The target was an immunity MXAN-0049 protein domain-containing protein from Bacillus.

Target sequence: MKIWQLTNLLGNDELTTCNKNGQEVFEDGFNGIPMLSTWKPIQMKTYKHMEKADLLSFEGESFPTPPIFTKKAIHILNDLIEDQVECLPLLHETYSCYAVNVTNIFECVDHKKSVSTKYGGYDEFIFIPEKVENQHIFRNSNTQHSLGDLPITSVEIFVSDAFKERVTNSGLKGFRFKLVWESDEKNDE

Starting minibinder sequence: SVRAILRVLARLLRAQRRAGEEGEQRQLAEQAKKEFEAAGANVEIEEENGAVIVLIWFEVPDGKRFLMVIEAKGRDQKVSIVQLN

Modelled complex:
């Protein structure tokens, strides 16, 4: 079993908000709190023309910054992600695309077995296999805290090998993955 | 305030994304440090193995304390947040 991190790389078309109201929504971030039921599509514009892609970059102040998927990406990935994210419609001149709010947040990282940095983060992630074996896109809740109305979670977005392979085999463009953990074979702990 | 800290974080992360390959990572970190401290955080900046590392300590109103760590190296950007108590 492999777990990958969805990484933020330059080189894909960059989108930004057209007005202050949209920018304020992005500034509050996409932290796994459900937003879809009250969501109004946000008008976007191209900030910088790079490569056309199915994973787009947000250019602006946001934390956590959402990945932006094209409608094509959402359709191809749907069965893996439909209960694990919210796809929040955006409006753009040429893209049909969505800000992706990962709502699948749980204690997936084994803190005791993971290798911590001297700064308290992780140099090596060790996952809990029985918790992640049927999860395709998710975040770790070990550091989640409510700061009034703004919970803070770990910023990494983890994806399954099934997610990564679906993207690789589909011709979707612009996704980048970093291998962050692989489970041991049987009889090797 | 905590919201002020998070907005400074968002500004720094954006600036680092813009500068990630050709930027002045140390200078961006030094500017952000002033803003974090004005928002009530304690900040240290370190450089290690070609990365600029920003360490931000802050406390929320319920008494929990956090260390937020931002690491920028070349095109890589990492953020981690750890509860200390």
């Amino acid at each position: 079993m492999k777990i990958w991190q969805l990484t933020n790389l330059l080189g894909n078309d960059e989108l930004t908000t057209c007005n202050k109201n949209g920018q304020e929504v992005f500034e509050d971030g996409f932290n796994g709190i459900p937003m879809l039921s009250t969501w109004k599509p946000i008008q976007m514009k191209t900030y910088k023309h790079m490569e056309k892609a199915d994973l787009l970059s947000f250019e602006g102040e946001s934390f956590p910054t959402p990945p932006i998927f094209t409608k094509k990406a959402i359709h191809i990935l749907n069965d893996l992600i439909e209960d694990q994210v919210e796809c929040l419609p955006l409006l753009h001149e040429t893209y049909s695309c969505y800000a992706v709010n990962v709502t699948n947040i749980f204690e997936c990282v084994d803190h005791k077995k993971s290798v911590s940095t001297k700064y308290g983060g992780y140099d090596e992630f060790i996952f809990i296999p029985e918790k992640v074996e049927n999860q395709h896109i998710f975040r770790n809740s070990n550091t989640q805290h409510s700061l009034g109305d703004l919970p803070i979670t770990s910023v990494e977005i983890f994806v399954s090998d099934a997610f990564k392979e679906r993207v690789t085999n589909s011709g979707l463009k612009g996704f980048r993955f970093k291998l962050v953990w692989e489970s041991d074979e049987k009889n090797d702990e | 305030s905590v919201r002020a800290i998070l907005r400074v974080l968002a500004r720094l992360l954006r600036a680092q994304r813009r500068a990630g390959e050709e930027g002045e990572q140390r200078q961006l970190a030094e500017q952000a440090k002033k803003e974090f401290e004005a928002a009530g955080a304690n900040v240290e900046i370190e450089e290690e193995n070609g990365a600029v590392i920003v360490l931000i300590w802050f406390e929320v109103p319920d008494g929990k304390r956090f260390l937020m760590v931002i690491e920028a190296k070349g095109r890589d950007q990492k953020v981690s947040i750890v509860q200390l108590n």

Every structure and binding outcome described here was predicted by computation rather than measured.

The first mutant carried p.Val60Thr in the binder's second strand, where valine had rested against target Leu147. This change was expected to raise affinity for the target, and the mutant became the current lead. Thr60 made no consistent contact with the target in this model, so the contacts did not explain the gain.

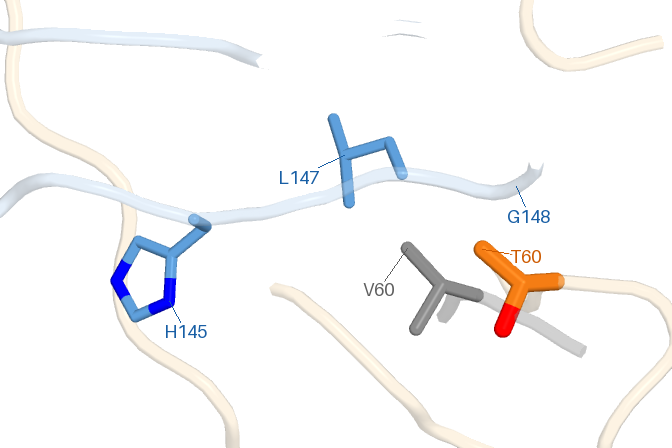
Binder p.Val60Thr near target His145, Leu147 and Gly148, with the old side chain gray, the new one orange and target residues blue. Dashes in these pictures mark polar contacts in a single prediction; the text follows the consensus of the predictions, so the two can differ.

In the fourth strand, p.Val79Ala trimmed a valine that touched target Phe63 and Val155. Given this change, the mutant was expected to fall short of the current lead in binding. Ala79 still reached Phe63 but lost Val155, while binder Ile81 picked up target Leu147. A lone methyl group probably left this hydrophobic patch underfilled, and valine stayed.

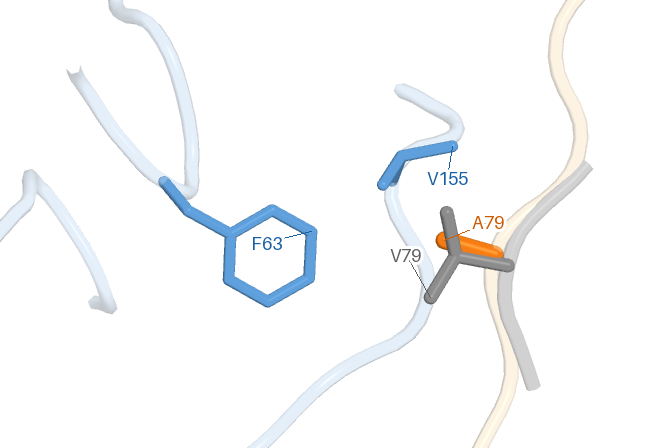
Binder p.Val79Ala with target Phe63 and Val155.

The change p.Leu9Val shortened a residue of the first helix that also lay against target Phe63. When it was introduced into the current lead, predicted binding held steady. Val9 kept that contact, binder Leu6 joined it on the ring, and binder Val82 met target Gly120. A smaller hydrophobic side chain apparently sufficed, but the change was not carried forward.

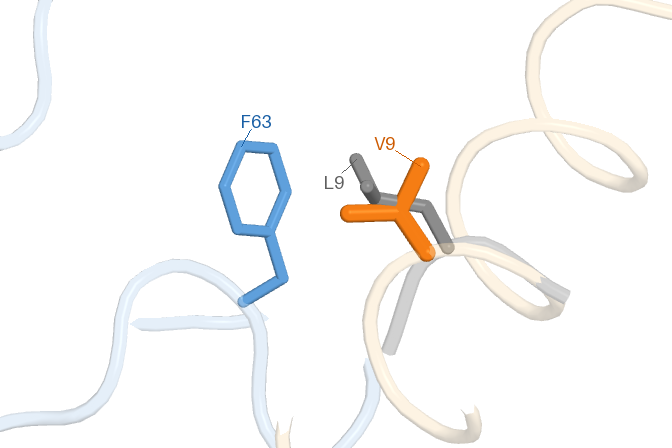
Binder p.Leu9Val beside target Phe63.

On the same helix, p.Arg7Glu reversed the charge of an arginine that formed a salt bridge with target Glu27. Predicted affinity turned out far lower, and arginine was retained. The binder could no longer be placed reliably on the target, so there were no new contacts to interpret. The likely cause was the exchange of an attractive ion pair for repulsion between two carboxylates.

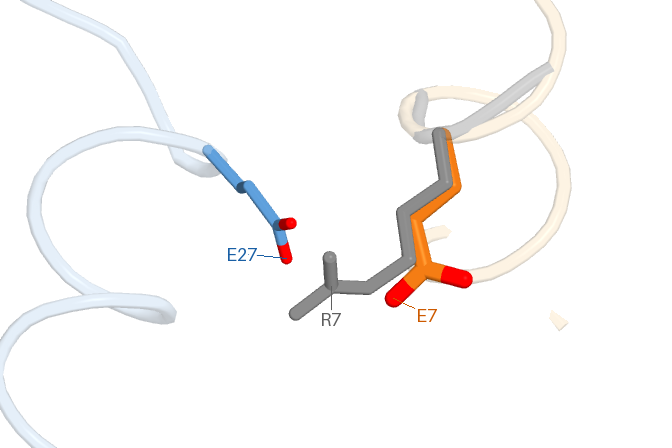
Binder p.Arg7Glu near target Glu27, with the previous binder superimposed on the new pose.

The next mutant combined p.Leu13Ile, p.Arg17Lys and p.Arg18Lys farther along that helix. Leu13 had touched target Phe63, Arg17 had hydrogen-bonded to the backbone of target Gly60, and Arg18 had formed salt bridges with target Glu14 and Glu59. Together the changes were expected to lower affinity, and none was kept. Ile13 stayed on Phe63, but Lys17 lost the hydrogen bond and only grazed target Asn8, Leu10 and Ser62. Lys18 paired with Glu14 alone and, like the arginine, sat near the positive charge of target Lys48. Lysine may have lacked the reach and broad hydrogen-bonding head of arginine, although no single change could be blamed.

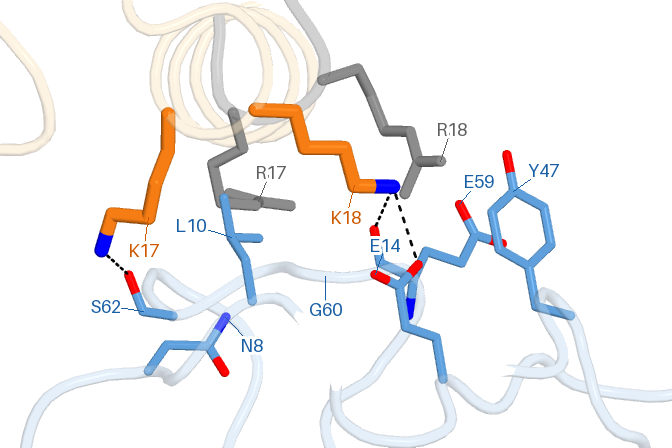
Binder p.Arg17Lys and p.Arg18Lys among target residues including Asn8, Glu14, Glu59 and Gly60.

With p.Leu9Lys, a charged side chain replaced the first-helix leucine lying on target Phe63. This mutant was expected to bind less well than the current lead and was set aside. Lys9 found no lasting partner, and binder Ala10 lost touch with target Glu61. New salt bridges, from binder Arg7 to target Asp28 and from binder Arg14 to target Glu61, evidently did not compensate. Since valine had been tolerated, position 9 seemed to need a nonpolar surface against the ring more than a particular size.

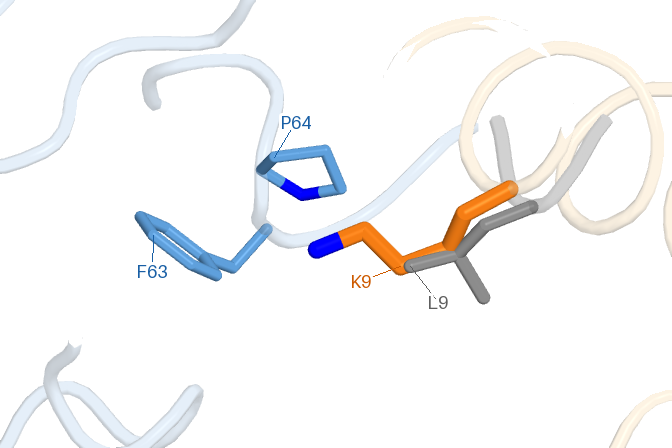
Binder p.Leu9Lys with target Phe63 and Pro64.

Also in the first helix, p.Arg11Tyr replaced an arginine that lay along target Glu61 and formed a salt bridge with it. When tyrosine was introduced, computed binding was about the same, and the current lead stood. Tyr11 still leaned on Glu61 without the charge pairing, which suggested that this salt bridge contributed little. Ion pairs can give back in desolvation much of what they gain in attraction.

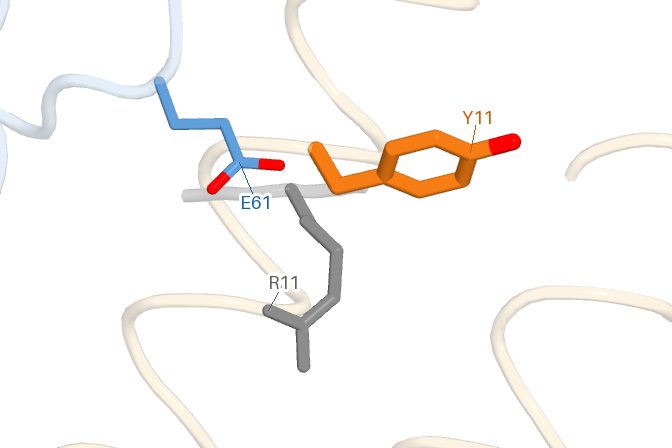
Binder p.Arg11Tyr beside target Glu61.

Near the start of the helix, p.Arg3Lys altered the salt-bridge partner of target Asp28. Modelled affinity turned out essentially unchanged, and the change was not retained. Lys3 only brushed Asp28, but binder Arg7 now paired with that aspartate and may have covered the loss.

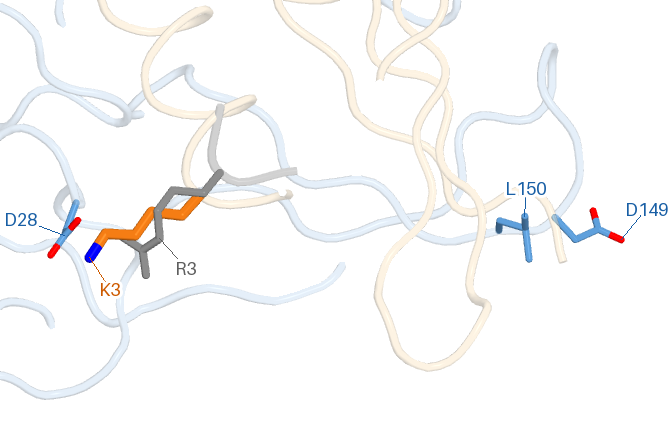
Binder p.Arg3Lys with target Asp28, Asp149 and Leu150.

Another mutant joined p.Leu6His and p.Arg18Lys in the first helix with p.Gln83Met in the fourth strand. Leu6 had nestled against target Leu150 and Ile152, Arg18 had paired with target Glu14 and Glu59, and Gln83 had just reached target His145. These changes were expected to reduce affinity and were dropped. The modelling gave no trustworthy arrangement of the complex. A polar histidine against two aliphatic side chains was a plausible cause, but p.Arg18Lys had now appeared in two unfavorable combinations, and none of the three was tested alone.

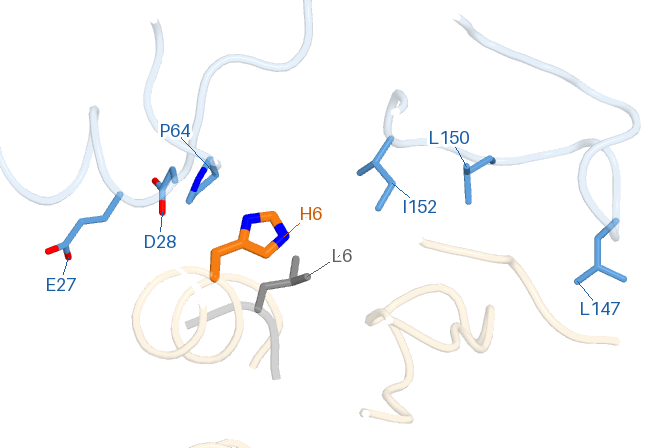
Binder p.Leu6His among target residues including Leu147, Leu150 and Ile152.

In the third strand, p.Phe66His exchanged a ring that contacted target Leu147. Given this change, the mutant was expected to surpass the current lead in binding, and it took over that role. His66 kept the Leu147 contact and added a hydrogen bond to target His145. Elsewhere, binder Leu6, Arg7 and Arg14 gained packing against target Leu147, Glu61 and Glu59, respectively, while binder Val79 lost target Val155. Histidine probably suited the spot because it offered both a flat ring to the leucine and a polar nitrogen to the neighboring imidazole.

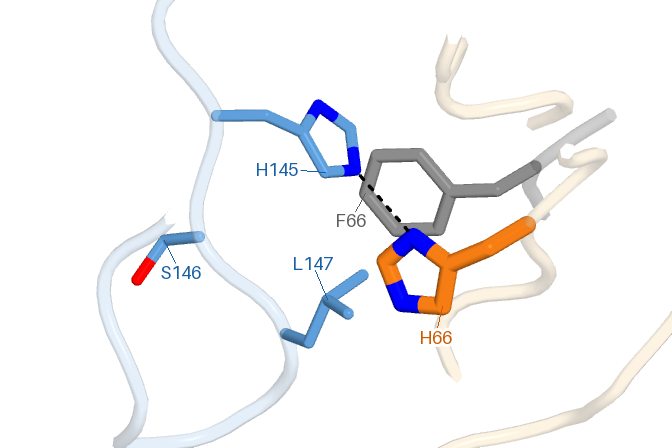
Binder p.Phe66His with target His145, Ser146 and Leu147.

The following mutant carried p.Arg75Leu in a loop, with p.Asp76Glu and p.Val82His in the fourth strand. Arg75 had lain against target Leu10, whereas Asp76 and Val82 had made only glancing contact with target Lys178 and His145, respectively. When the three were introduced, predicted binding improved, and this became the current lead. Leu75 had no persistent target contact, Glu76 formed a salt bridge with Lys178, and His82 hydrogen-bonded to the backbone of target Tyr119. Either polar interaction could have helped, but this mutant did not separate the contributions.

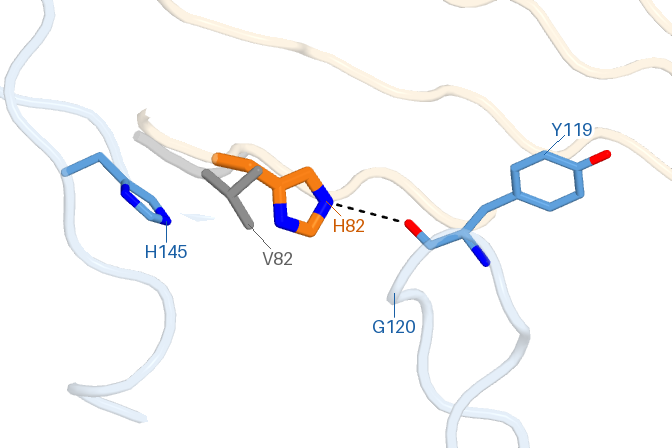
Binder p.Val82His with target Tyr119, Gly120 and His145.

Next, p.Leu75Glu put an acid in place of that loop leucine, which had no regular partner on the target. Computed affinity came out about the same, so leucine remained. Glu75 formed a salt bridge with target Arg176, while binder Arg17 lost target Asn8 and binder Leu55 lost target Tyr119. The gain and losses may have cancelled, or the loop position may simply have mattered little.

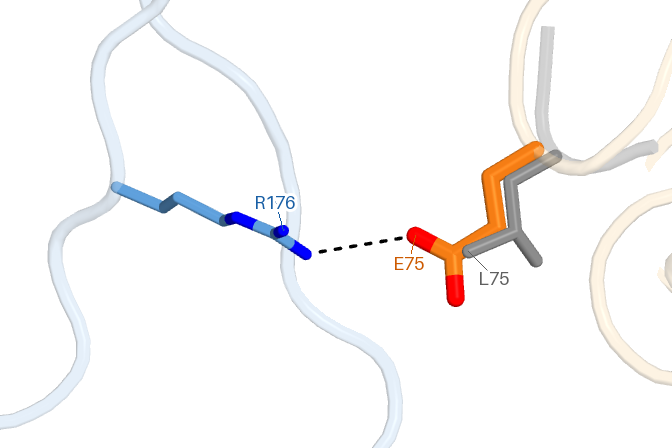
Binder p.Leu75Glu beside target Arg176.

The reversion p.Glu76Asp shortened the fourth-strand acid paired with target Lys178. It was expected to leave affinity intact, and the current lead kept its glutamate. In this background Asp76 made the salt bridge too, so the extra methylene seemed unnecessary. That pointed toward His82 or the replacement of Arg75 as the source of the earlier gain, without deciding between them.

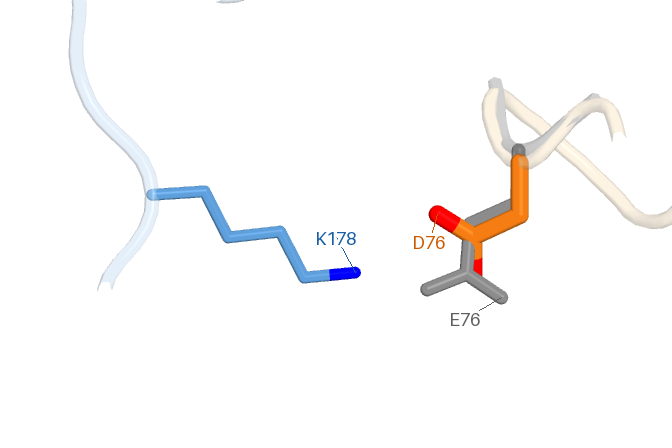
Binder p.Glu76Asp beside target Lys178.

On the same strand, p.Ser80Thr added a methyl group to a serine that hydrogen-bonded to the backbone of target Tyr119. The mutant was expected to equal the current lead in binding and was not taken forward. Thr80 preserved the bond and touched target Gly120, while binder Glu71 lost its hydrogen bond to the backbone of target Gly121. Either small hydroxyl side chain appeared adequate.

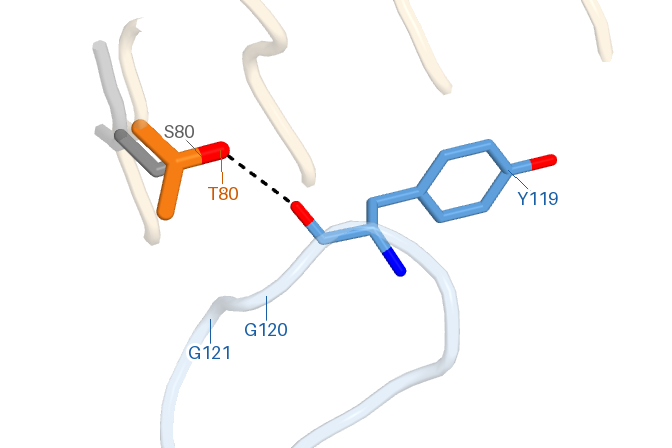
Binder p.Ser80Thr with target Tyr119, Gly120 and Gly121.

Back in the first helix, p.Arg7Asn put a short, neutral amide in place of the arginine that lay against target Glu27 and paired with its charge. When it was introduced, predicted binding declined sharply, and the change was rejected. Asn7 still touched Glu27 and hydrogen-bonded to it, but the salt bridge was gone. Taken with the glutamate mutant, this suggested that avoiding repulsion was not enough: the site seemed to need arginine's positive charge, its reach, or both.

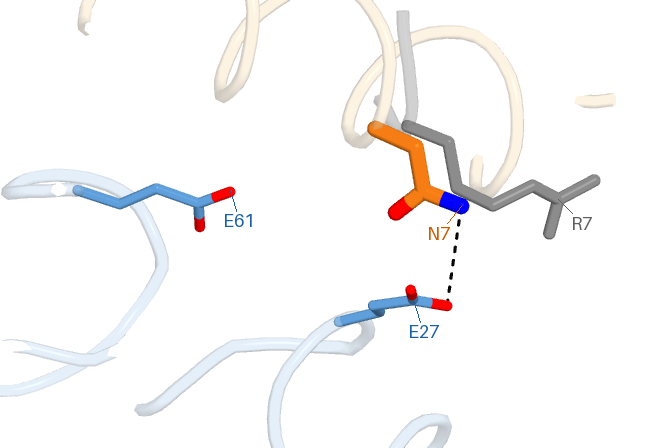
Binder p.Arg7Asn with target Glu27 and Glu61.

The best design overall carried p.Val60Thr, p.Phe66His, p.Arg75Leu, p.Asp76Glu and p.Val82His. It was predicted to bind far better than the starting design, and its interface was modelled with confidence.

Final sequence: SVRAILRVLARLLRAQRRAGEEGEQRQLAEQAKKEFEAAGANVEIEEENGAVIVLIWFETPDGKRHLMVIEAKGLEQKVSIHQLN

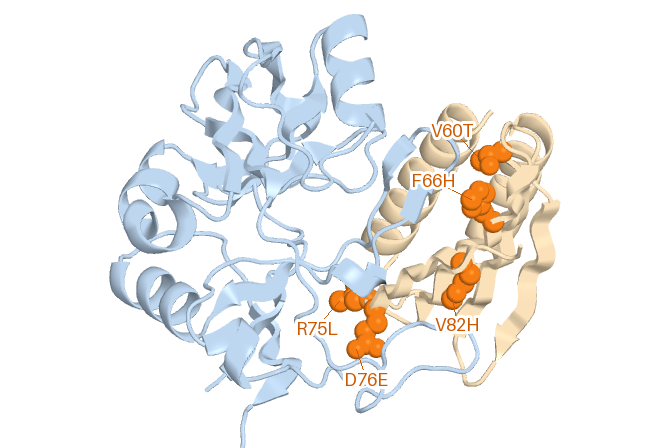
The whole final complex, with the target pale blue, the binder pale orange and side chains that differ from the start as orange spheres.

The predictions favored a binder whose first helix presented arginines to the target's acids, above all Arg7 to target Glu27. Binder Arg3, Arg14 and Arg18 paired with target Asp28, Glu59 and Glu14, although position 3 accepted lysine and position 11 needed no charge. They also favored nonpolar side chains on the hydrophobic patch: binder Leu6 against target Ile152, leucine or valine at position 9 against target Phe63, and valine over alanine at position 79.

On the binder's sheet, the models preferred Thr60 and His66, both of which touched target Leu147 in the final complex. Target Tyr119 was surrounded by binder Ile53, Leu55 and Val69, with hydrogen bonds from Glu46 and Glu48, though none of these was varied. Its backbone was met by serine or threonine at binder position 80 and by His82, and either acid at position 76 served target Lys178. The predictions argued most strongly against an acid or a short neutral amide at binder position 7, and also against lysine at 9 and alanine at 79. Histidine at 6 and lysines at 17 and 18 looked unfavorable too, but only on the evidence of combined changes.